The target is a DUF2267 domain-containing protein from Streptomycetaceae.

Target sequence: MEYDEFVLLVAQRADVPEQQAAALTRATMMTLAERITAGQATDLAEYLPAELAPPLMPPVDLGQSFDTDEFVRRVCGRADTDETVARRGVAAVCMTLREAVPADEFQDTLDQLPSGFPAL

Starting antibody Fv: VH: QVQLVQSGAEVKKPGSSVKVSCKASGYNFTSHNINWVRQAPGQGLEYLGIIYIKLDYKNYNEKFKGRVTITADKSTSTAYMELSSLRSEDTAVYYCARSPYSDSDDDDNNWVWGQGTMVTVSS VL: DVVMTQSPLSLPVTLGQPASISCRSSQSLQLSDGIIPLYWFQQRPGQSPRRLIYQASNLDSGVPDRFSGSGSGTDFTLKISRVEAEDVGVYYCMQLLQYPLTFGQGTKLEIK

Every structure and outcome described here is predicted, and none comes from measurement.

The first mutant carries H:Y52F (H: and L: mark the binder's heavy and light chains, each numbered sequentially; target residues have no prefix). The original tyrosine, in CDR-H2, rests against M57. In terms of predicted binding, the substitution is a step backward from the baseline, the best design so far. The mutant has no reliable modelled pose, so why losing the hydroxyl hurts is unclear.

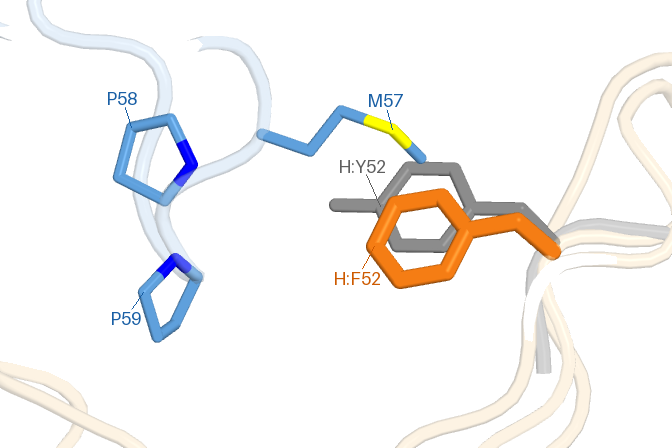
H:Y52F beside M57, P58 and P59, with the old side chain gray, the new one orange and target residues blue. These views use one predicted model apiece and draw its polar contacts as dashes; some don't hold up in repeat predictions, and the text doesn't count them.

H:D103I replaces a CDR-H3 aspartate that has no steady contact with the target. With this substitution, the Fv is expected to bind worse. No dependable pose emerges to explain the loss, and the aspartate stays.

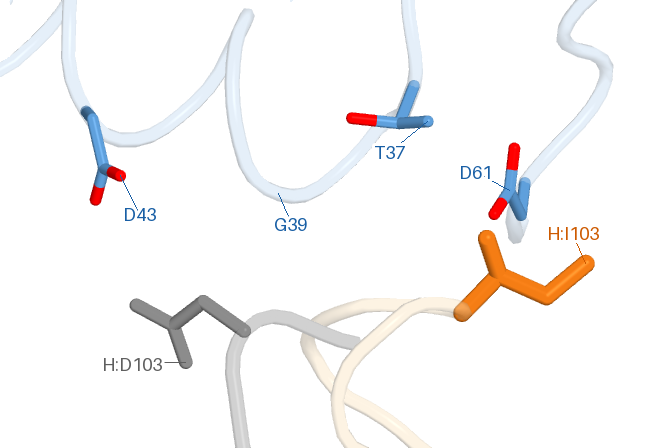
H:D103I laid onto the baseline pose, near T37, G39, D43 and D61.

In CDR-L1, L:L31M exchanges a leucine that lies against L62 for a more flexible methionine. The computed consequence for complex formation is essentially nil. The methionine only grazes V60, while H:Y101 gains a hydrogen bond to T42. These changes may offset each other, and the baseline stands.

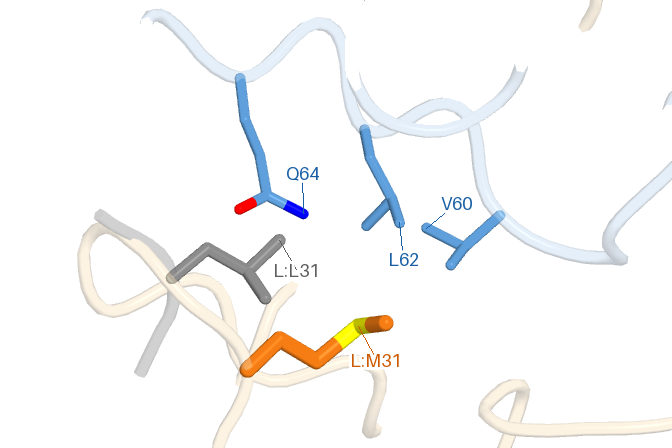
L:L31M with target residues V60, L62 and Q64.

H:Y101E puts a glutamate in place of the CDR-H3 tyrosine that leans on T42. For predicted binding, this is neither a gain nor a loss, and it is not kept. The glutamate brushes A38 and D61, and L:I35 takes over from L:D33 in packing against Q64. The ring's contact with T42 seems to contribute little in this design.

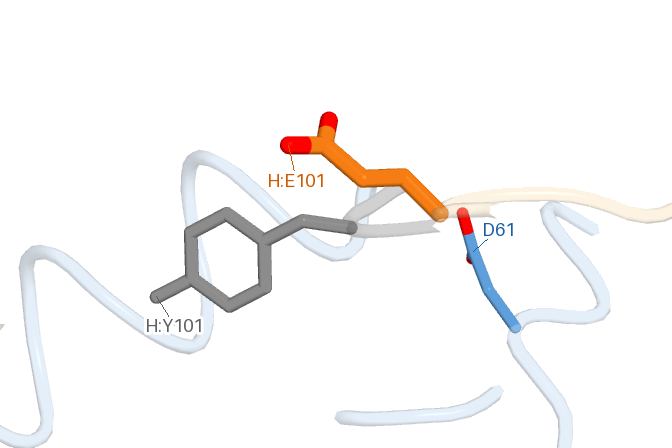
H:Y101E near D61, with the old binder laid onto the new pose.

The next mutant combines H:Y101K, at the same tyrosine beside T42, with L:L97S, at a CDR-L3 leucine that just reaches P59. If both are made, the Fv is predicted to bind far worse, so neither is retained. The complex cannot be modelled with confidence, and the loss cannot be assigned to either substitution.

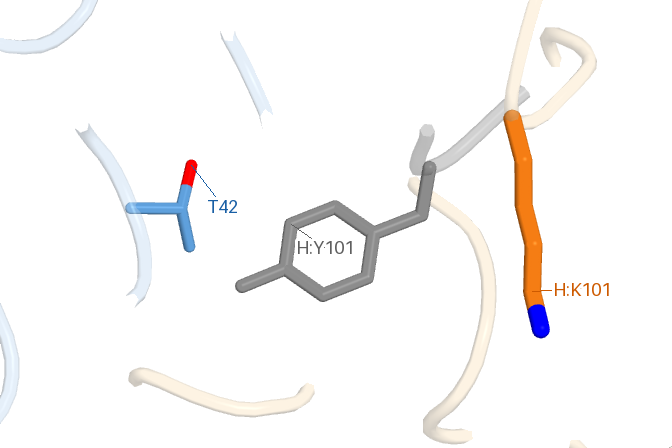
H:Y101K laid onto the baseline pose beside T42.

H:K54T and L:D33L together replace two charged residues. The CDR-H2 lysine forms salt bridges with D43 and E46, while the CDR-L1 aspartate touches Q64 and hydrogen-bonds to the S65 backbone. The modelled effect on complex formation is a loss, and the baseline is unchanged. The pose is uncertain, but threonine cannot form salt bridges and a leucine side chain cannot hydrogen-bond, so either change could be responsible.

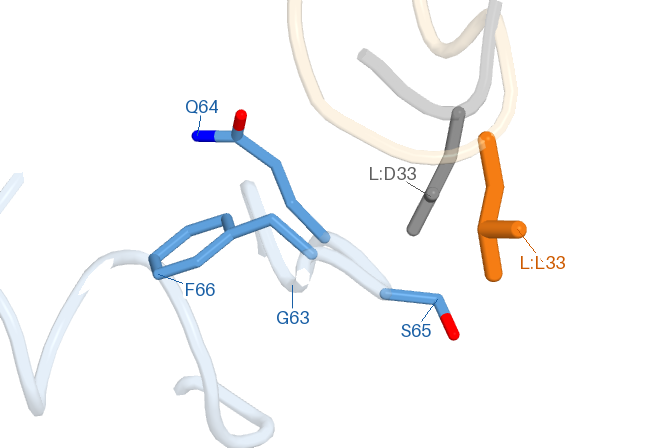
L:D33L laid onto the baseline pose, with G63, Q64, S65 and F66.

L:I35V shortens a CDR-L1 side chain that contacts L62, and its partner L:Y99W enlarges the CDR-L3 ring that sits on P59. In predicted binding, the pair falls behind the baseline and is dropped. Either size change might spoil a close fit, although there is no trustworthy pose to show it.

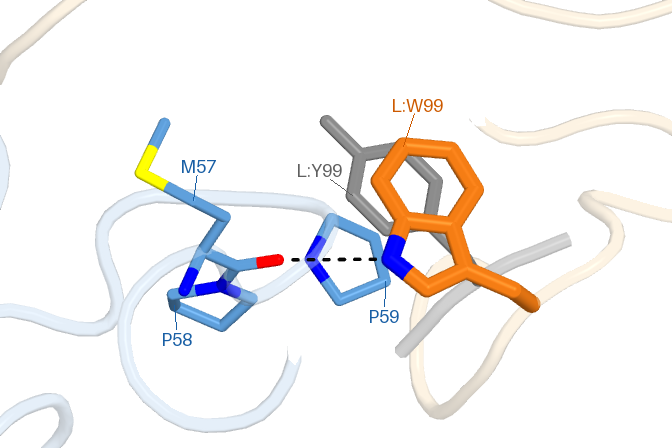
L:Y99W with target residues M57, P58 and P59.

Another light-chain pair is L:P37L with L:L96G. The proline, in CDR-L1, makes no lasting target contact, and the leucine, in CDR-L3, presses on V60. With both substitutions, the Fv is expected to bind better, and this mutant becomes the baseline. L:L37 now packs against L62 in place of L:L31, while L:G96 only skims P59 and V60. In CDR-H3, H:Y101 moves its packing from T42 to A38 and G39, and H:S102 meets T37. Redistributing bulk between the two loops may let the target settle more snugly, though neither substitution can be credited alone.

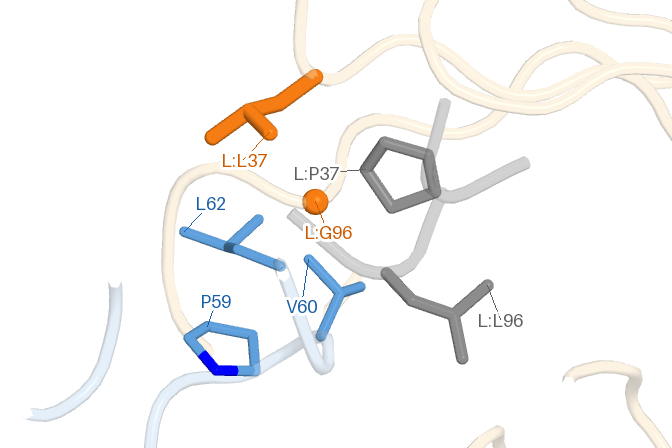
L:L96G and L:P37L around P59, V60 and L62.

H:Y52F now returns, accompanied by L:I35L. In this baseline the tyrosine contacts M57 and hydrogen-bonds to the P58 backbone, and the isoleucine lies against Q64. The computed result for complex formation is a gain, and both are carried forward. H:F52 keeps the M57 contact without the hydrogen bond, L:L35 stays on Q64, and L:Y99 acquires a hydrogen bond to the M57 backbone. Since H:Y52F alone was unfavorable in the starting design, the gain may come from L:I35L, from the altered surroundings of the ring, or from both.

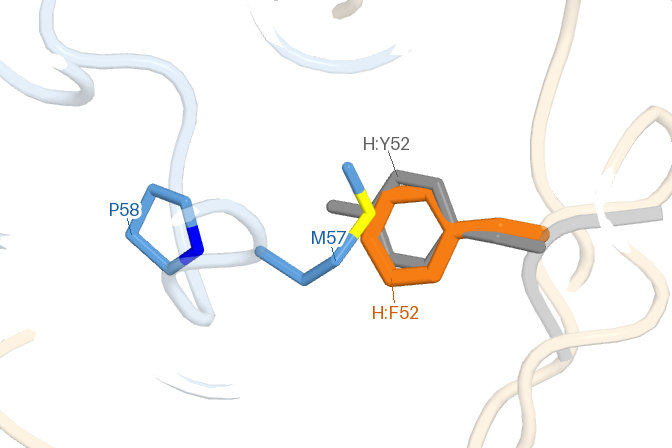
H:Y52F beside target residues M57 and P58.

H:K54Y places an aromatic ring where lysine touches T42 and pairs with D43 and E46. In terms of predicted binding, it is a large step backward, and the lysine remains. No convincing pose is found. A neutral, bulky ring is probably a poor partner for two carboxylates on the target helix, a reading consistent with the earlier mutant containing H:K54T.

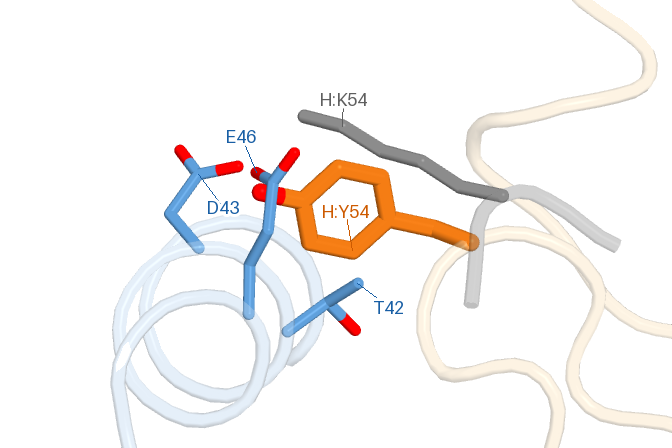
H:K54Y laid onto the baseline pose, with T42, D43 and E46.

L:D33K reverses a charge in CDR-L1. The aspartate now forms a salt bridge with R74, but it also sits against the like-charged E70, with which it shares a backbone hydrogen bond. If the substitution is made, the Fv is predicted to bind better, so the lysine joins the baseline. Its backbone hydrogen-bonds to R74, and neighboring L:S32 trades a bond to E70 for bonds to E34 and R74, while L:Y99 loses one to the P58 backbone. The lysine forms no salt bridge, so the benefit more likely lies in relieving repulsion and letting the loop resettle.

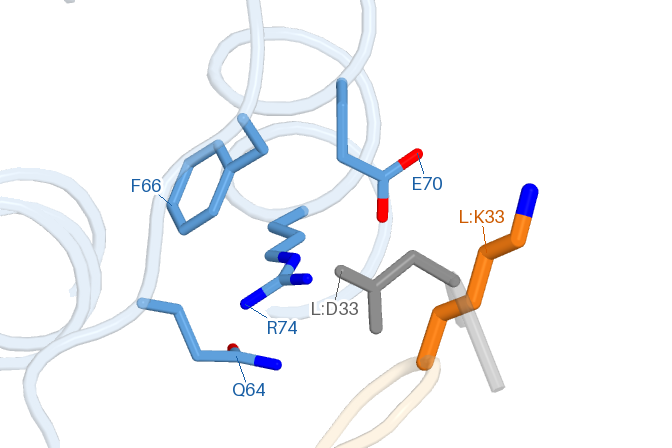
L:D33K with target residues Q64, F66, E70 and R74.

H:L55Q introduces a polar amide at a CDR-H2 leucine nestled among T42, A45, E46 and M57. Its modelled consequence for complex formation is a loss, and the leucine is kept. Glutamine hydrogen-bonds to the T42 backbone and preserves most of the packing, but no longer reaches A45. The H:K54 salt bridge to E46 and the H:Y101 hydrogen bond to T42 also disappear. This patch appears to prefer a nonpolar side chain, with the new bond failing to repay the cost of burying an amide.

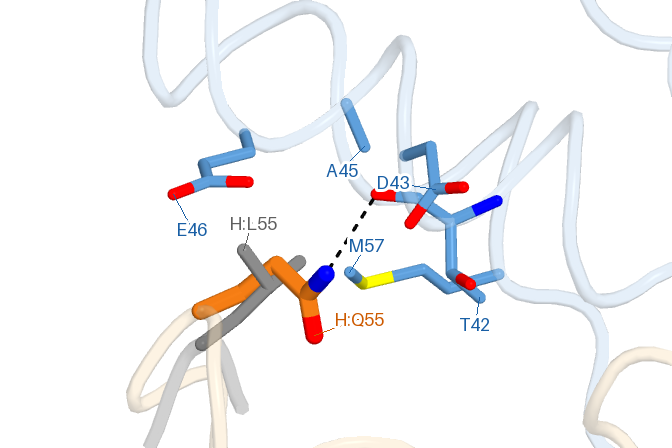
H:L55Q among T42, D43, A45, E46 and M57.

H:Y101R revisits the CDR-H3 tyrosine, which now covers A38 and G39 and hydrogen-bonds to T42. For predicted binding, it is an improvement over the baseline and is adopted. Arginine forms a salt bridge with D43, packs against G39 and makes backbone-to-backbone hydrogen bonds with A38 and G39. Nearby, H:K54 gives up its salt bridge with E46 for simple packing, and H:D103 gains a backbone hydrogen bond to D61. The long, cationic side chain plausibly suits this acidic helix. Charge may not be the whole explanation, because in the starting design glutamate was tolerated here and lysine, paired with L:L97S, fared badly.

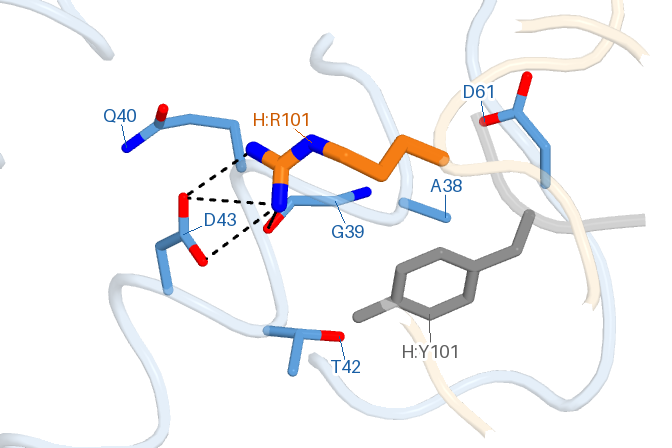
H:Y101R with A38, G39, Q40, T42, D43 and D61.

H:D103K reverses the charge of the aspartate that now lies against D61, close to its carboxylate. The computed effect on complex formation is a large loss, and the substitution is discarded. The lysine engages T37 and G39 and forms a salt bridge with D43, while H:R101 loses both that salt bridge and its backbone pairing with A38 and G39. The two cations seem to compete for one carboxylate, so removing an apparent repulsion dismantles a more valuable arrangement.

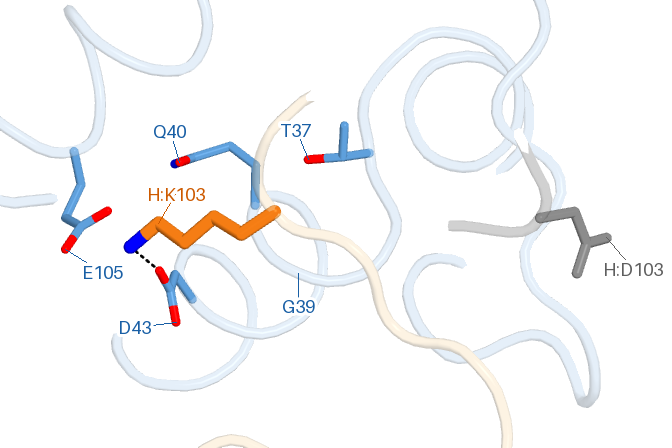
H:D103K near T37, G39, Q40, D43 and E105, with the old binder laid onto the new pose.

H:Y57F and L:Y39W alter two tyrosines, the first in CDR-H2 against M57 and the second in CDR-L1 against V60. In terms of predicted binding, the pair falls far behind the baseline and is not kept. Both new rings touch more of the target, phenylalanine adding A53 and P54 and tryptophan adding L62. However, the pose shifts, and H:R101 loses its backbone pairing with A38 and G39. The extra packing probably cannot make up for that displacement, and which substitution causes it is unresolved.

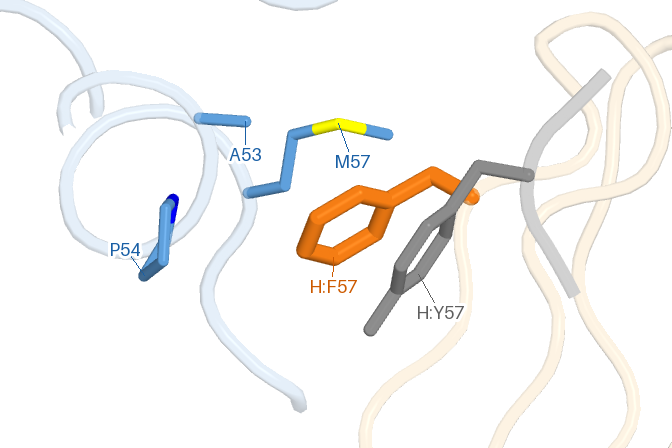
H:Y57F with target residues A53, P54 and M57.

The best design overall carries H:Y52F, H:Y101R, L:D33K, L:I35L, L:P37L and L:L96G. It is predicted to bind far better than the starting Fv, and its interface is modelled with confidence.

Final sequence: VH: QVQLVQSGAEVKKPGSSVKVSCKASGYNFTSHNINWVRQAPGQGLEYLGIIFIKLDYKNYNEKFKGRVTITADKSTSTAYMELSSLRSEDTAVYYCARSPRSDSDDDDNNWVWGQGTMVTVSS VL: DVVMTQSPLSLPVTLGQPASISCRSSQSLQLSKGLILLYWFQQRPGQSPRRLIYQASNLDSGVPDRFSGSGSGTDFTLKISRVEAEDVGVYYCMQGLQYPLTFGQGTKLEIK

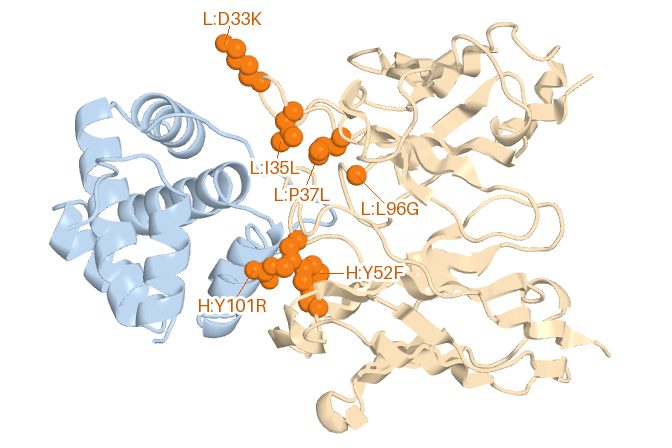
The final complex, with the target pale blue, the binder pale orange and side chains that differ from the start as orange spheres.

The predictions favor a binder that meets the target's acidic helix with well-placed positive charge. H:K54 and H:R101 both pair with D43, and the arginine's backbone bonds to A38 and G39. The adjoining surface calls for nonpolar and aromatic side chains: H:L55 against A45 and M57, H:F52 and H:Y57 on M57, L:Y99 and L:L101 on P59, and L:L31, L:L35, L:L37 and L:Y39 around V60 and L62. Glycine at L:96 is favored in company with L:L37. At the polar edge, L:S32 hydrogen-bonds to E34, and lysine is preferred to aspartate at L:33.

The same predictions argue against removing the charge at H:54, making H:55 polar, or adding a rival cation at H:103. They also caution against ring changes that gain packing while shifting CDR-H3 off its backbone bonds.